The binder covered a patch of a PilZ domain-containing protein where strands bearing hydrophobic and polar side chains adjoin an arginine-rich loop. All structures and binding outcomes described here were computed, and none was measured.

Target sequence: MPRNNPETGEPQMAQNQERRRHPRTSIQDLPITLDGDTPLRVRDLSQSGACFFSETPLRMMTHVRFSFDFPLPDGSNAHAEGEGVVVRCERISPALGHYEVALFFQDLYPGSDRAIRDYLEAVA

Starting binder: MEDLSDYEILDVKLSESARERLREFIEDFEEDFGIYPALMILANQAYKILKEFGYLEAVEAIEKHRPSELRGEIVEDENGREWLRAYLKKRQ

A model of the two together, with the target as the first chain:
């Protein structure tokens, strides 16, 4: 129980530099669905977020419901779903979609963190 | 424009463990997205940490206000101790 006030924390941070806990993995052929709309093509995925292409801009700090159906190597799918927040939207070449959008996965529905982890491990 | 009359302010003294969990979130977020988490994102994470660590009075205060917007930041007192400052935007 962390009710104690452990006062000597200063040197710990210098030793505990974590390498990328949520590394980004470039993804091909994975759609993301926002608010039940037409799926968009994912550029990359991490445990905590995704970057995807959009024909239209999404407003910064917009909350959206997102979902994935991840194809697994055995031919089954794993479903992930949650609430995300738009944290970046950059205009890009029309050939890739007009915008590149980054979404932070603020809240994951039950089982979704596992589904994302399993998929990322399978495609690595 | 920041008009503090629209906000209730709640300061919470966090244990070292709670602060480390929040610091880890900030570090992970910056690594993944390349930017500092917005105050609204930070506040939502801090709220989850308050619930997990049993800060019942702080959780109740936030839930009772039912703020239309929750923001948070880390502030330092004159003794160098860090506190969570939550801003609870009043509902219209």
């Amino acid at each position: 129980m962390p009710r104690n006030n452990p006062e000597t924390g200063e040197p710990q941070m210098a030793q505990n530099q974590e390498r990328r806990r949520h590394p980004r993995t470039s993804i091909q052929d994975l759609p993301i669905t926002l608010d039940g709309d037409t799926p968009l093509r994912v550029r990359d995925l991490s445990q905590s977020g995704a970057c995807f292409f959009s024909e239209t801009p999404l407003r910064m700090m917009t909350h959206v419901r997102f979902s994935f159906d991840f194809p697994l190597p055995d031919g089954s799918n794993a479903h992930a779903e949650g609430e995300g927040v738009v944290v970046r939207c950059e205009r890009i070449s029309p050939a890739l979609g007009h915008y590149e959008v980054a979404l932070f996965f603020q809240d994951l529905y039950p089982g979704s963190d596992r589904a994302i982890r399993d998929y990322l491990e399978a495609v690595a | 424009m920041e008009d503090l009359s629209d906000y209730e302010i709640l300061d919470v003294k966090l244990s070292e463990s709670a602060r480390e969990r929040l610091r880890e979130f900030i570090e992970d977020f910056e690594e993944d997205f390349g930017i500092y988490p917005a105050l609204m994102i930070l506040a939502n994470q801090a709220y989850k940490i308050l619930k997990e660590f049993g800060y019942l009075e702080a959780v109740e205060a936030i839930e009772k206000h039912r703020p239309s917007e929750l923001r948070g930041e880390i502030v330092e007192d004159e003794n160098g101790r860090e506190w969570l400052r939550a801003y609870l935007k009043k509902r219209q």

Each mutant was made from the best design so far, the incumbent, and compared with it. Residues belong to the binder unless assigned to the target.

## Mutant 1

Phe33Tyr was predicted to bind far worse than the starting design. Phe33, in helix 1, had nestled against target Gly49, Val87, Leu103 and Phe104, whereas the mutant could not be placed reliably. The added hydroxyl was probably costly to bury in this nonpolar pocket.

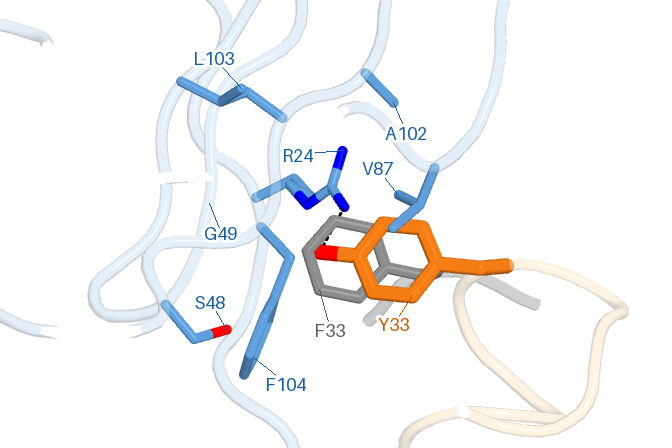
Phe33Tyr, with the old side chain gray, the new one orange and target residues, including Val87, Leu103 and Phe104, blue. Only one of the repeated predictions is pictured each time, with dashes for its possible hydrogen bonds; the text counts only contacts that most of the models share.

## Mutant 2

Glu27Lys+Phe29Arg+Glu31Gly+Phe33Tyr was modelled as a much poorer binder, with no dependable pose. Within helix 1, Glu27 had lacked a steady partner, Phe29 had touched target Phe104, and Glu31 target Arg20. Phe33Tyr alone could account for the loss, although a charge at 29 and a helix-weakening glycine may have compounded it.

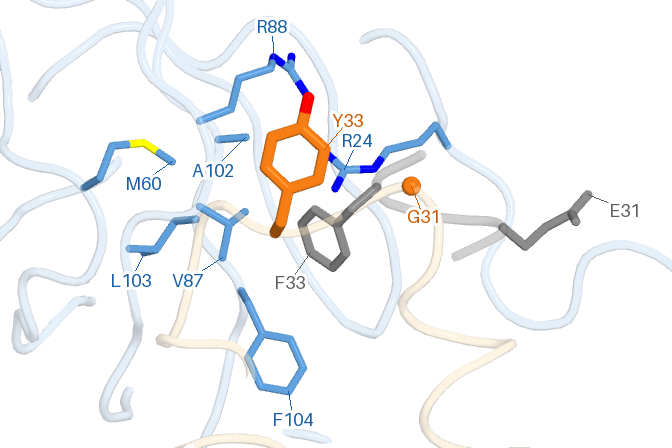
Phe33Tyr+Glu31Gly laid onto the earlier pose, with target Arg24, Val87 and Phe104.

## Mutant 3

Modelling suggested that Glu24Asp+Glu31Leu+Ile35Val+Asn44Ser severely hindered recognition of the target. Glu24 had made no steady contact, but Glu31, loop residue Ile35 and helix 2 residue Asn44 had met target Arg20, Val87 and Gln106, respectively. No convincing complex formed, perhaps because an acid near arginine was removed and two contacting side chains were shortened.

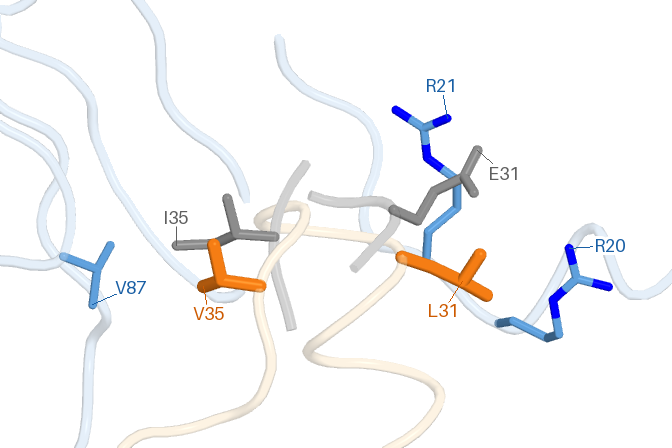
Glu31Leu+Ile35Val with target Arg20, Arg21 and Val87.

## Mutant 4

Ser17Ala was about equivalent to the incumbent in predicted binding and was not kept. Neither side chain at this helix 1 position steadily touched the target, so the hydroxyl appeared dispensable.

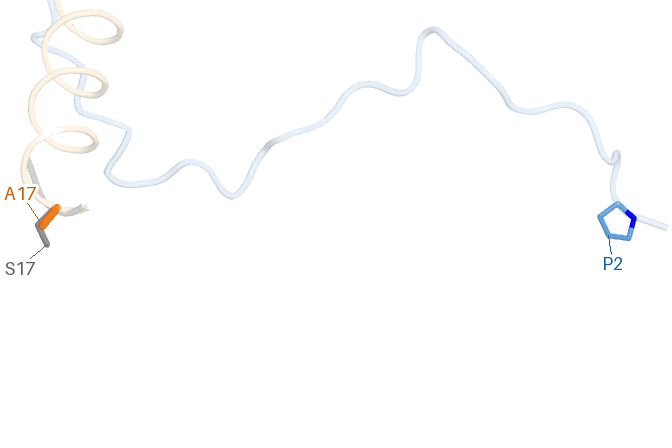
Ser17Ala with target Pro2.

## Mutant 5

Phe33Leu gave a far weaker predicted binder that lacked a reliable pose. Leucine preserved hydrophobicity but probably could not fill the space against target Gly49, Val87, Leu103 and Phe104. Together with the tyrosine result, this suggested a pocket suited to an unsubstituted aromatic ring.

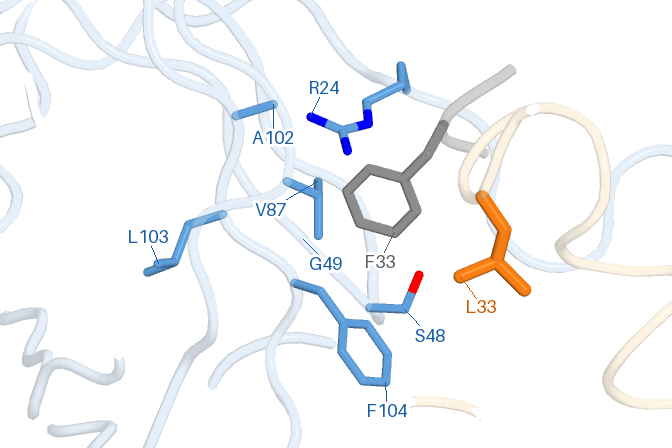
Phe33Leu laid onto the earlier pose, with target Gly49, Val87, Leu103 and Phe104.

## Mutant 6

The calculations indicated that Glu16Gly+Asp32Ser+Ala38Met+Ile41Thr greatly impaired recognition, leaving the binder's placement uncertain. Asp32, in helix 1, had formed a salt bridge with target Arg24 and hydrogen bonds with target Ser46 and Ser48. Ala38 and Ile41 had shared target Met61, with Ile41 also reaching target Val85 and Phe104, while Glu16 had no steady partner. Lost charge pairing and disturbed packing were both plausible causes.

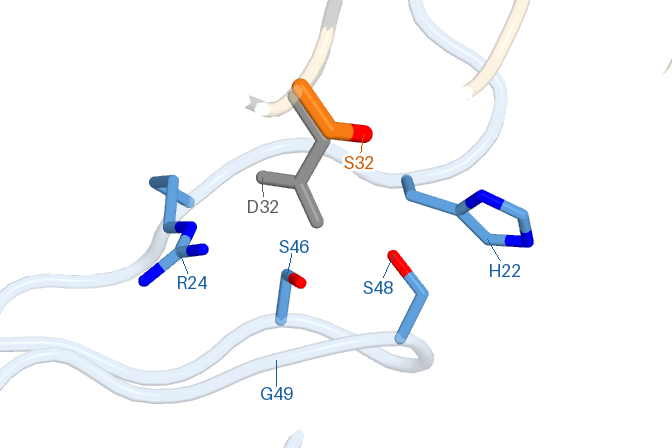
Asp32Ser laid onto the earlier pose, with target Arg24, Ser46 and Ser48.

## Mutant 7

Phe29Ile fell far below the incumbent in predicted binding. The Phe29 ring had rested on target Phe104, and no trustworthy pose remained without it. Shorter, β-branched isoleucine probably could not reproduce this aromatic packing.

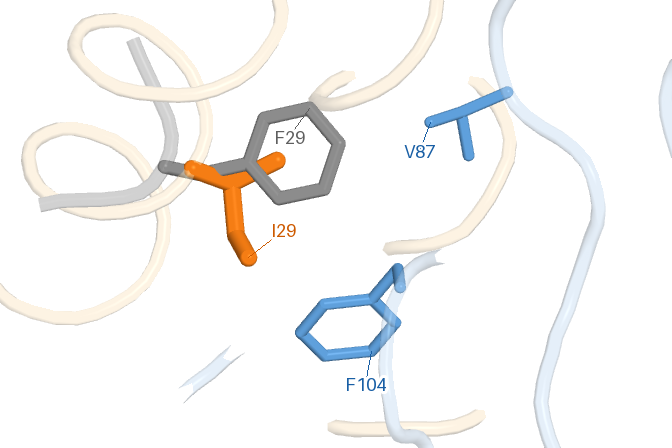
Phe29Ile with target Val87 and Phe104.

## Mutant 8

Phe29Tyr was computed to be a much weaker binder, again without a settled pose. Keeping a ring opposite target Phe104 was therefore insufficient. The position seemed to need both the shape of phenylalanine and its nonpolar tip.

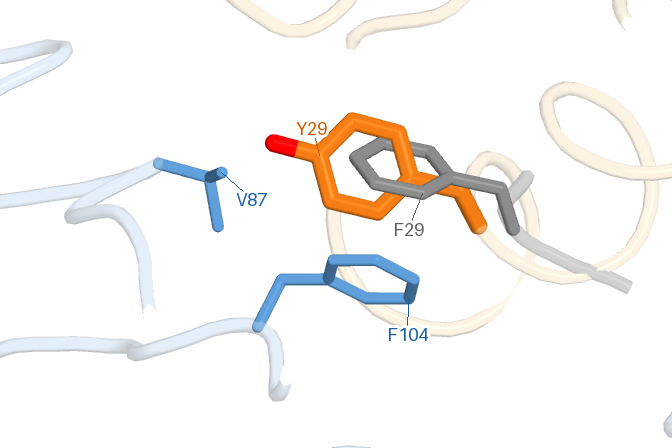
Phe29Tyr with target Val87 and Phe104.

## Mutant 9

Modelling suggested that Glu31Asp enhanced recognition, and this mutant became the incumbent. Glu31 had leaned on target Arg20; in a shifted pose, Asp31 lay against target Arg21 and formed a salt bridge with it. The shorter acid may have presented its charge more favorably to the basic loop.

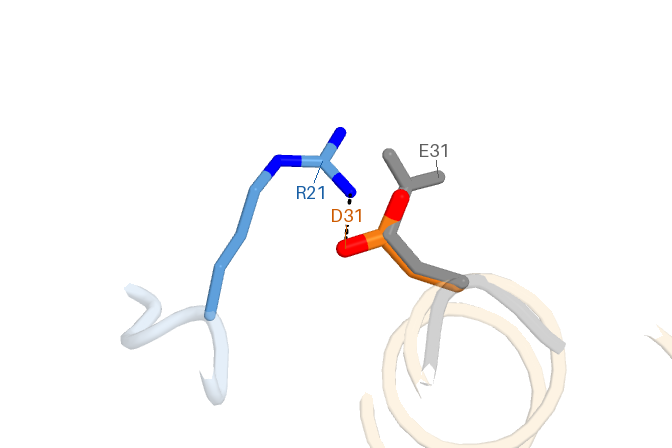
Glu31Asp with target Arg21, the old binder laid onto the new pose.

## Mutant 10

Ile35Asp+Glu52Asn+Phe53Ile+Tyr55His roughly matched the incumbent's predicted binding and was set aside. Position 35 lost a marginal contact with target Val87. In helix 2, position 52 left target Met13 and position 53 no longer grazed target Glu10, while loop position 55 remained unengaged. The pose shifted and Asp28 gained target His22, so the lost contacts were probably minor or compensated.

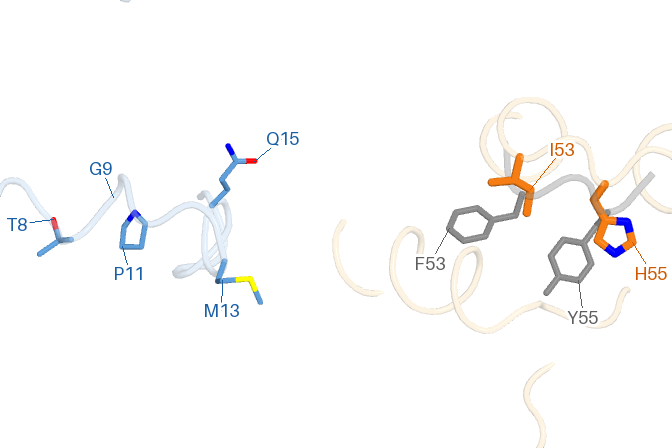
Phe53Ile+Tyr55His with target Pro11, Met13 and Gln15.

## Mutant 11

Glu20Arg yielded a better predicted binder and was carried forward. Neither residue at this helix 1 position held a steady target contact, although the pose shifted and Met40, in helix 2, gained packing against target Val85. Contacts at the mutated position did not explain the improvement.

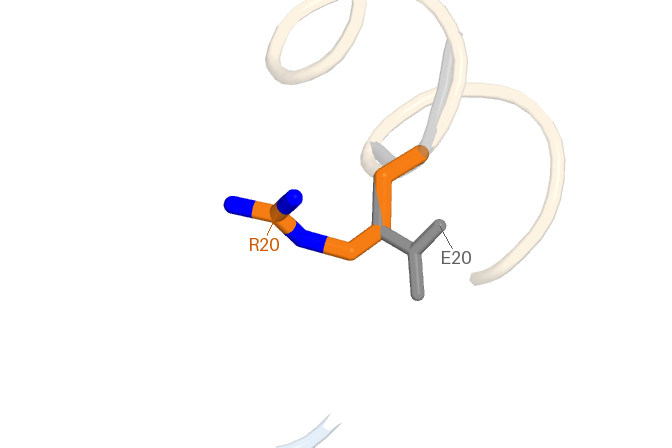
Glu20Arg, the old binder laid onto the new pose, with no target residue near enough to draw.

## Mutant 12

In the model, Phe25Leu+Phe29Ile+Phe33Leu+Ile35Leu sharply hindered recognition and left no credible complex. All three phenylalanines had converged on target Phe104, whereas Ile35 had only brushed target Val87. Phe29Ile and Phe33Leu had each been damaging alone, so the result said little about positions 25 and 35.

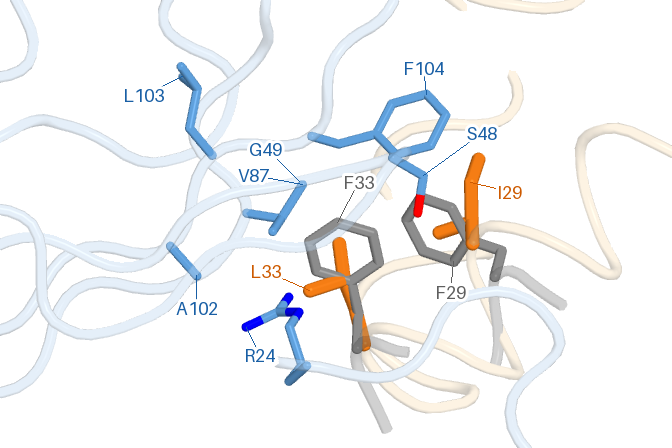
Phe29Ile+Phe33Leu with target Val87, Leu103 and Phe104.

## Mutant 13

Asp32Glu was predicted to bind worse than the incumbent. Glu32 kept the salt bridge to target Arg24 and the hydrogen bonds to target Ser46 and Ser48, adding packing on that arginine and a hydrogen bond to the target Gly49 backbone. However, Ile41 lost target Met61. Accommodating the longer acid may have compromised packing elsewhere.

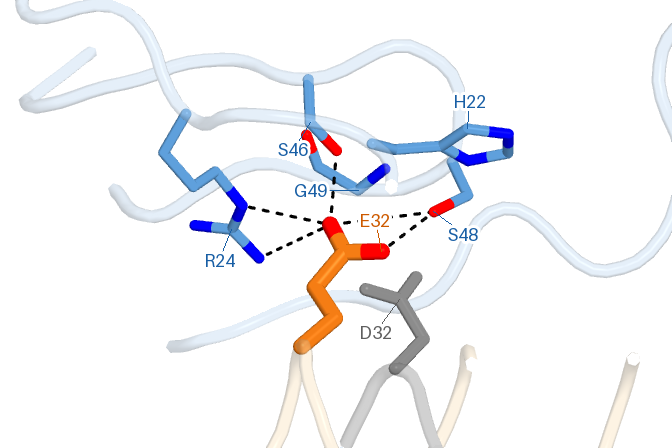
Asp32Glu with target Arg24, Ser46, Ser48 and Gly49.

## Mutant 14

Ile35Phe was computed to be a roughly neutral change and was not retained. The ring turned a glancing contact with target Val87 into fuller packing, but extra contact at this loop position apparently offered little by itself.

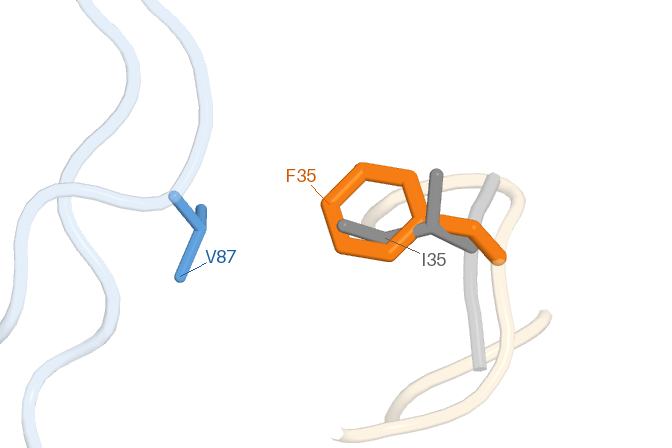
Ile35Phe with target Val87.

## Mutant 15

The calculations suggested that Asp28His strongly hindered recognition. Asp28, in helix 1, had rested against target His22, whereas His28 met target Arg20 in a shifted pose. Phe33 gained target Ala102 and Ile35 settled onto target Val87, but Met40 lost target His63 and Val85. Removing a negative charge beside the arginine-rich loop may have driven this rearrangement.

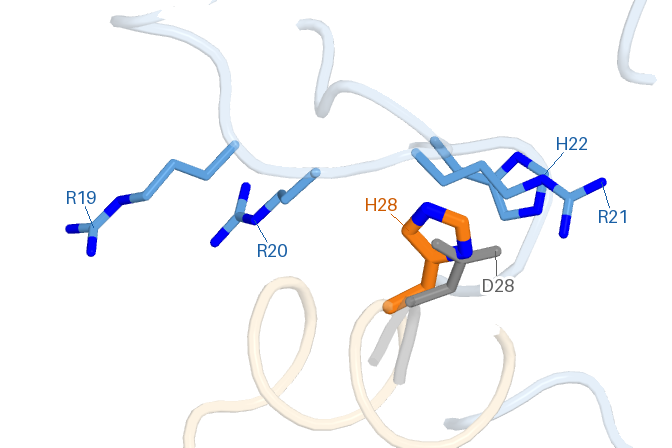
Asp28His with target Arg19, Arg20, Arg21 and His22.

## Mutant 16

Glu16Asp+Ile35Phe+Ala38Pro+Met40Gln surpassed the incumbent in predicted binding and replaced it. In the loop, Phe35 and Pro38 packed against target Val87 and Met61, respectively, which their predecessors had only skimmed. Met40 had lain against target Met61, His63 and Val85; Gln40 kept the first contact and hydrogen-bonded to the histidine, while Ile41 picked up the valine. Position 16 remained without a steady partner.

The hydrogen bond and a proline-stiffened loop may both have helped. Only Ile35Phe had been tested alone, with a neutral result, so no single mutation could be credited.

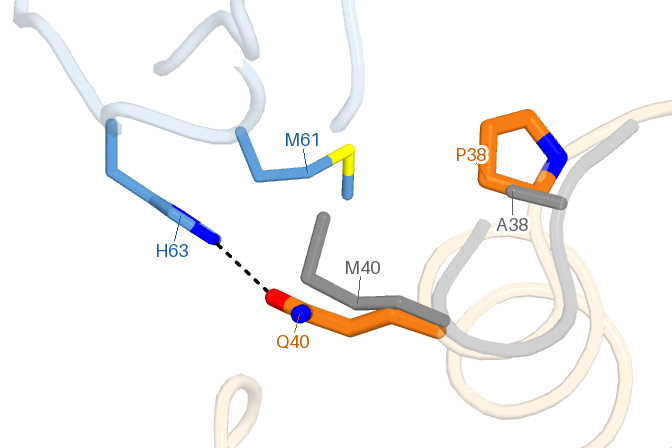
Ala38Pro+Met40Gln with target Met61 and His63, the old binder laid onto the new pose.

## Mutant 17

Asp32Lys produced a far poorer predicted binder. The salt bridge to target Arg24 and the hydrogen bonds to target Ser46 and Ser48 disappeared. Lys32 instead paired with target Asp44 and touched target Ser46, and Phe29 gained target Val87. These contacts apparently could not offset placing a long, positive side chain at a site suited to a short acid.

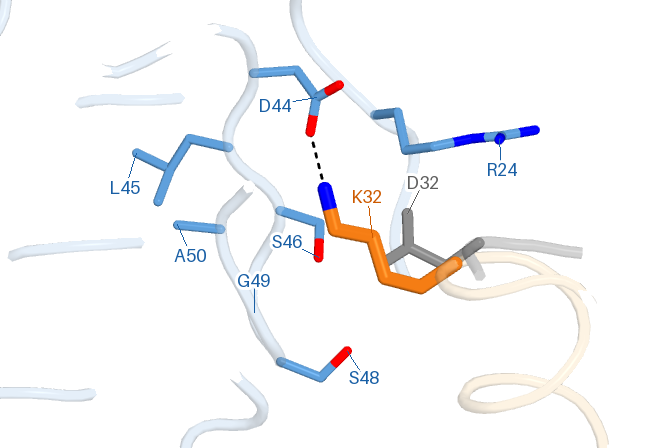
Asp32Lys with target Arg24, Asp44, Ser46 and Ser48.

## Final design

The best design was mutant 16, which carried Glu16Asp+Glu20Arg+Glu31Asp+Ile35Phe+Ala38Pro+Met40Gln. It was predicted to bind far better than the starting design, through a confidently modelled interface.

Final sequence: MEDLSDYEILDVKLSDSARRRLREFIEDFEDDFGFYPPLQILANQAYKILKEFGYLEAVEAIEKHRPSELRGEIVEDENGREWLRAYLKKRQ

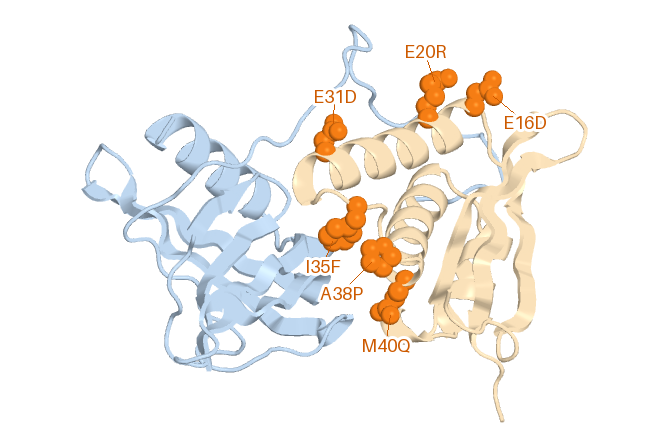
The final complex, with the target pale blue, the binder pale orange and side chains that differ from the start as orange spheres.

## What the target favored

The predictions favored a nonpolar core in which Phe25, Phe29, Phe33 and Ile41 surrounded target Phe104. Phenylalanine was preferred at 29 and 33 over both tyrosine and the aliphatic replacements tried; positions 25 and 41 were never varied alone.

Beside this core, they favored aspartate at 32, facing target Arg24, Ser46 and Ser48, and short acids at 28 and 31 near the basic loop. Partners in that loop varied with the pose: in the final complex, Glu27 and Asp28 formed salt bridges with target Arg19, and the earlier Asp31 bridge was no longer evident.

Along the binder's loop and helix 2, the favored combination placed Phe35 on target Val87, Pro38 on target Met61 and polar Gln40 at target His63, although position 35 appeared tolerant. Asn44 packed against target Gln106, while Lys48, never mutated, hydrogen-bonded to that residue's backbone and paired with target Asp107. The predictions argued against hydroxylating or removing the rings at 29 and 33, lengthening or reversing the charge of Asp32, and giving up the acid at 28.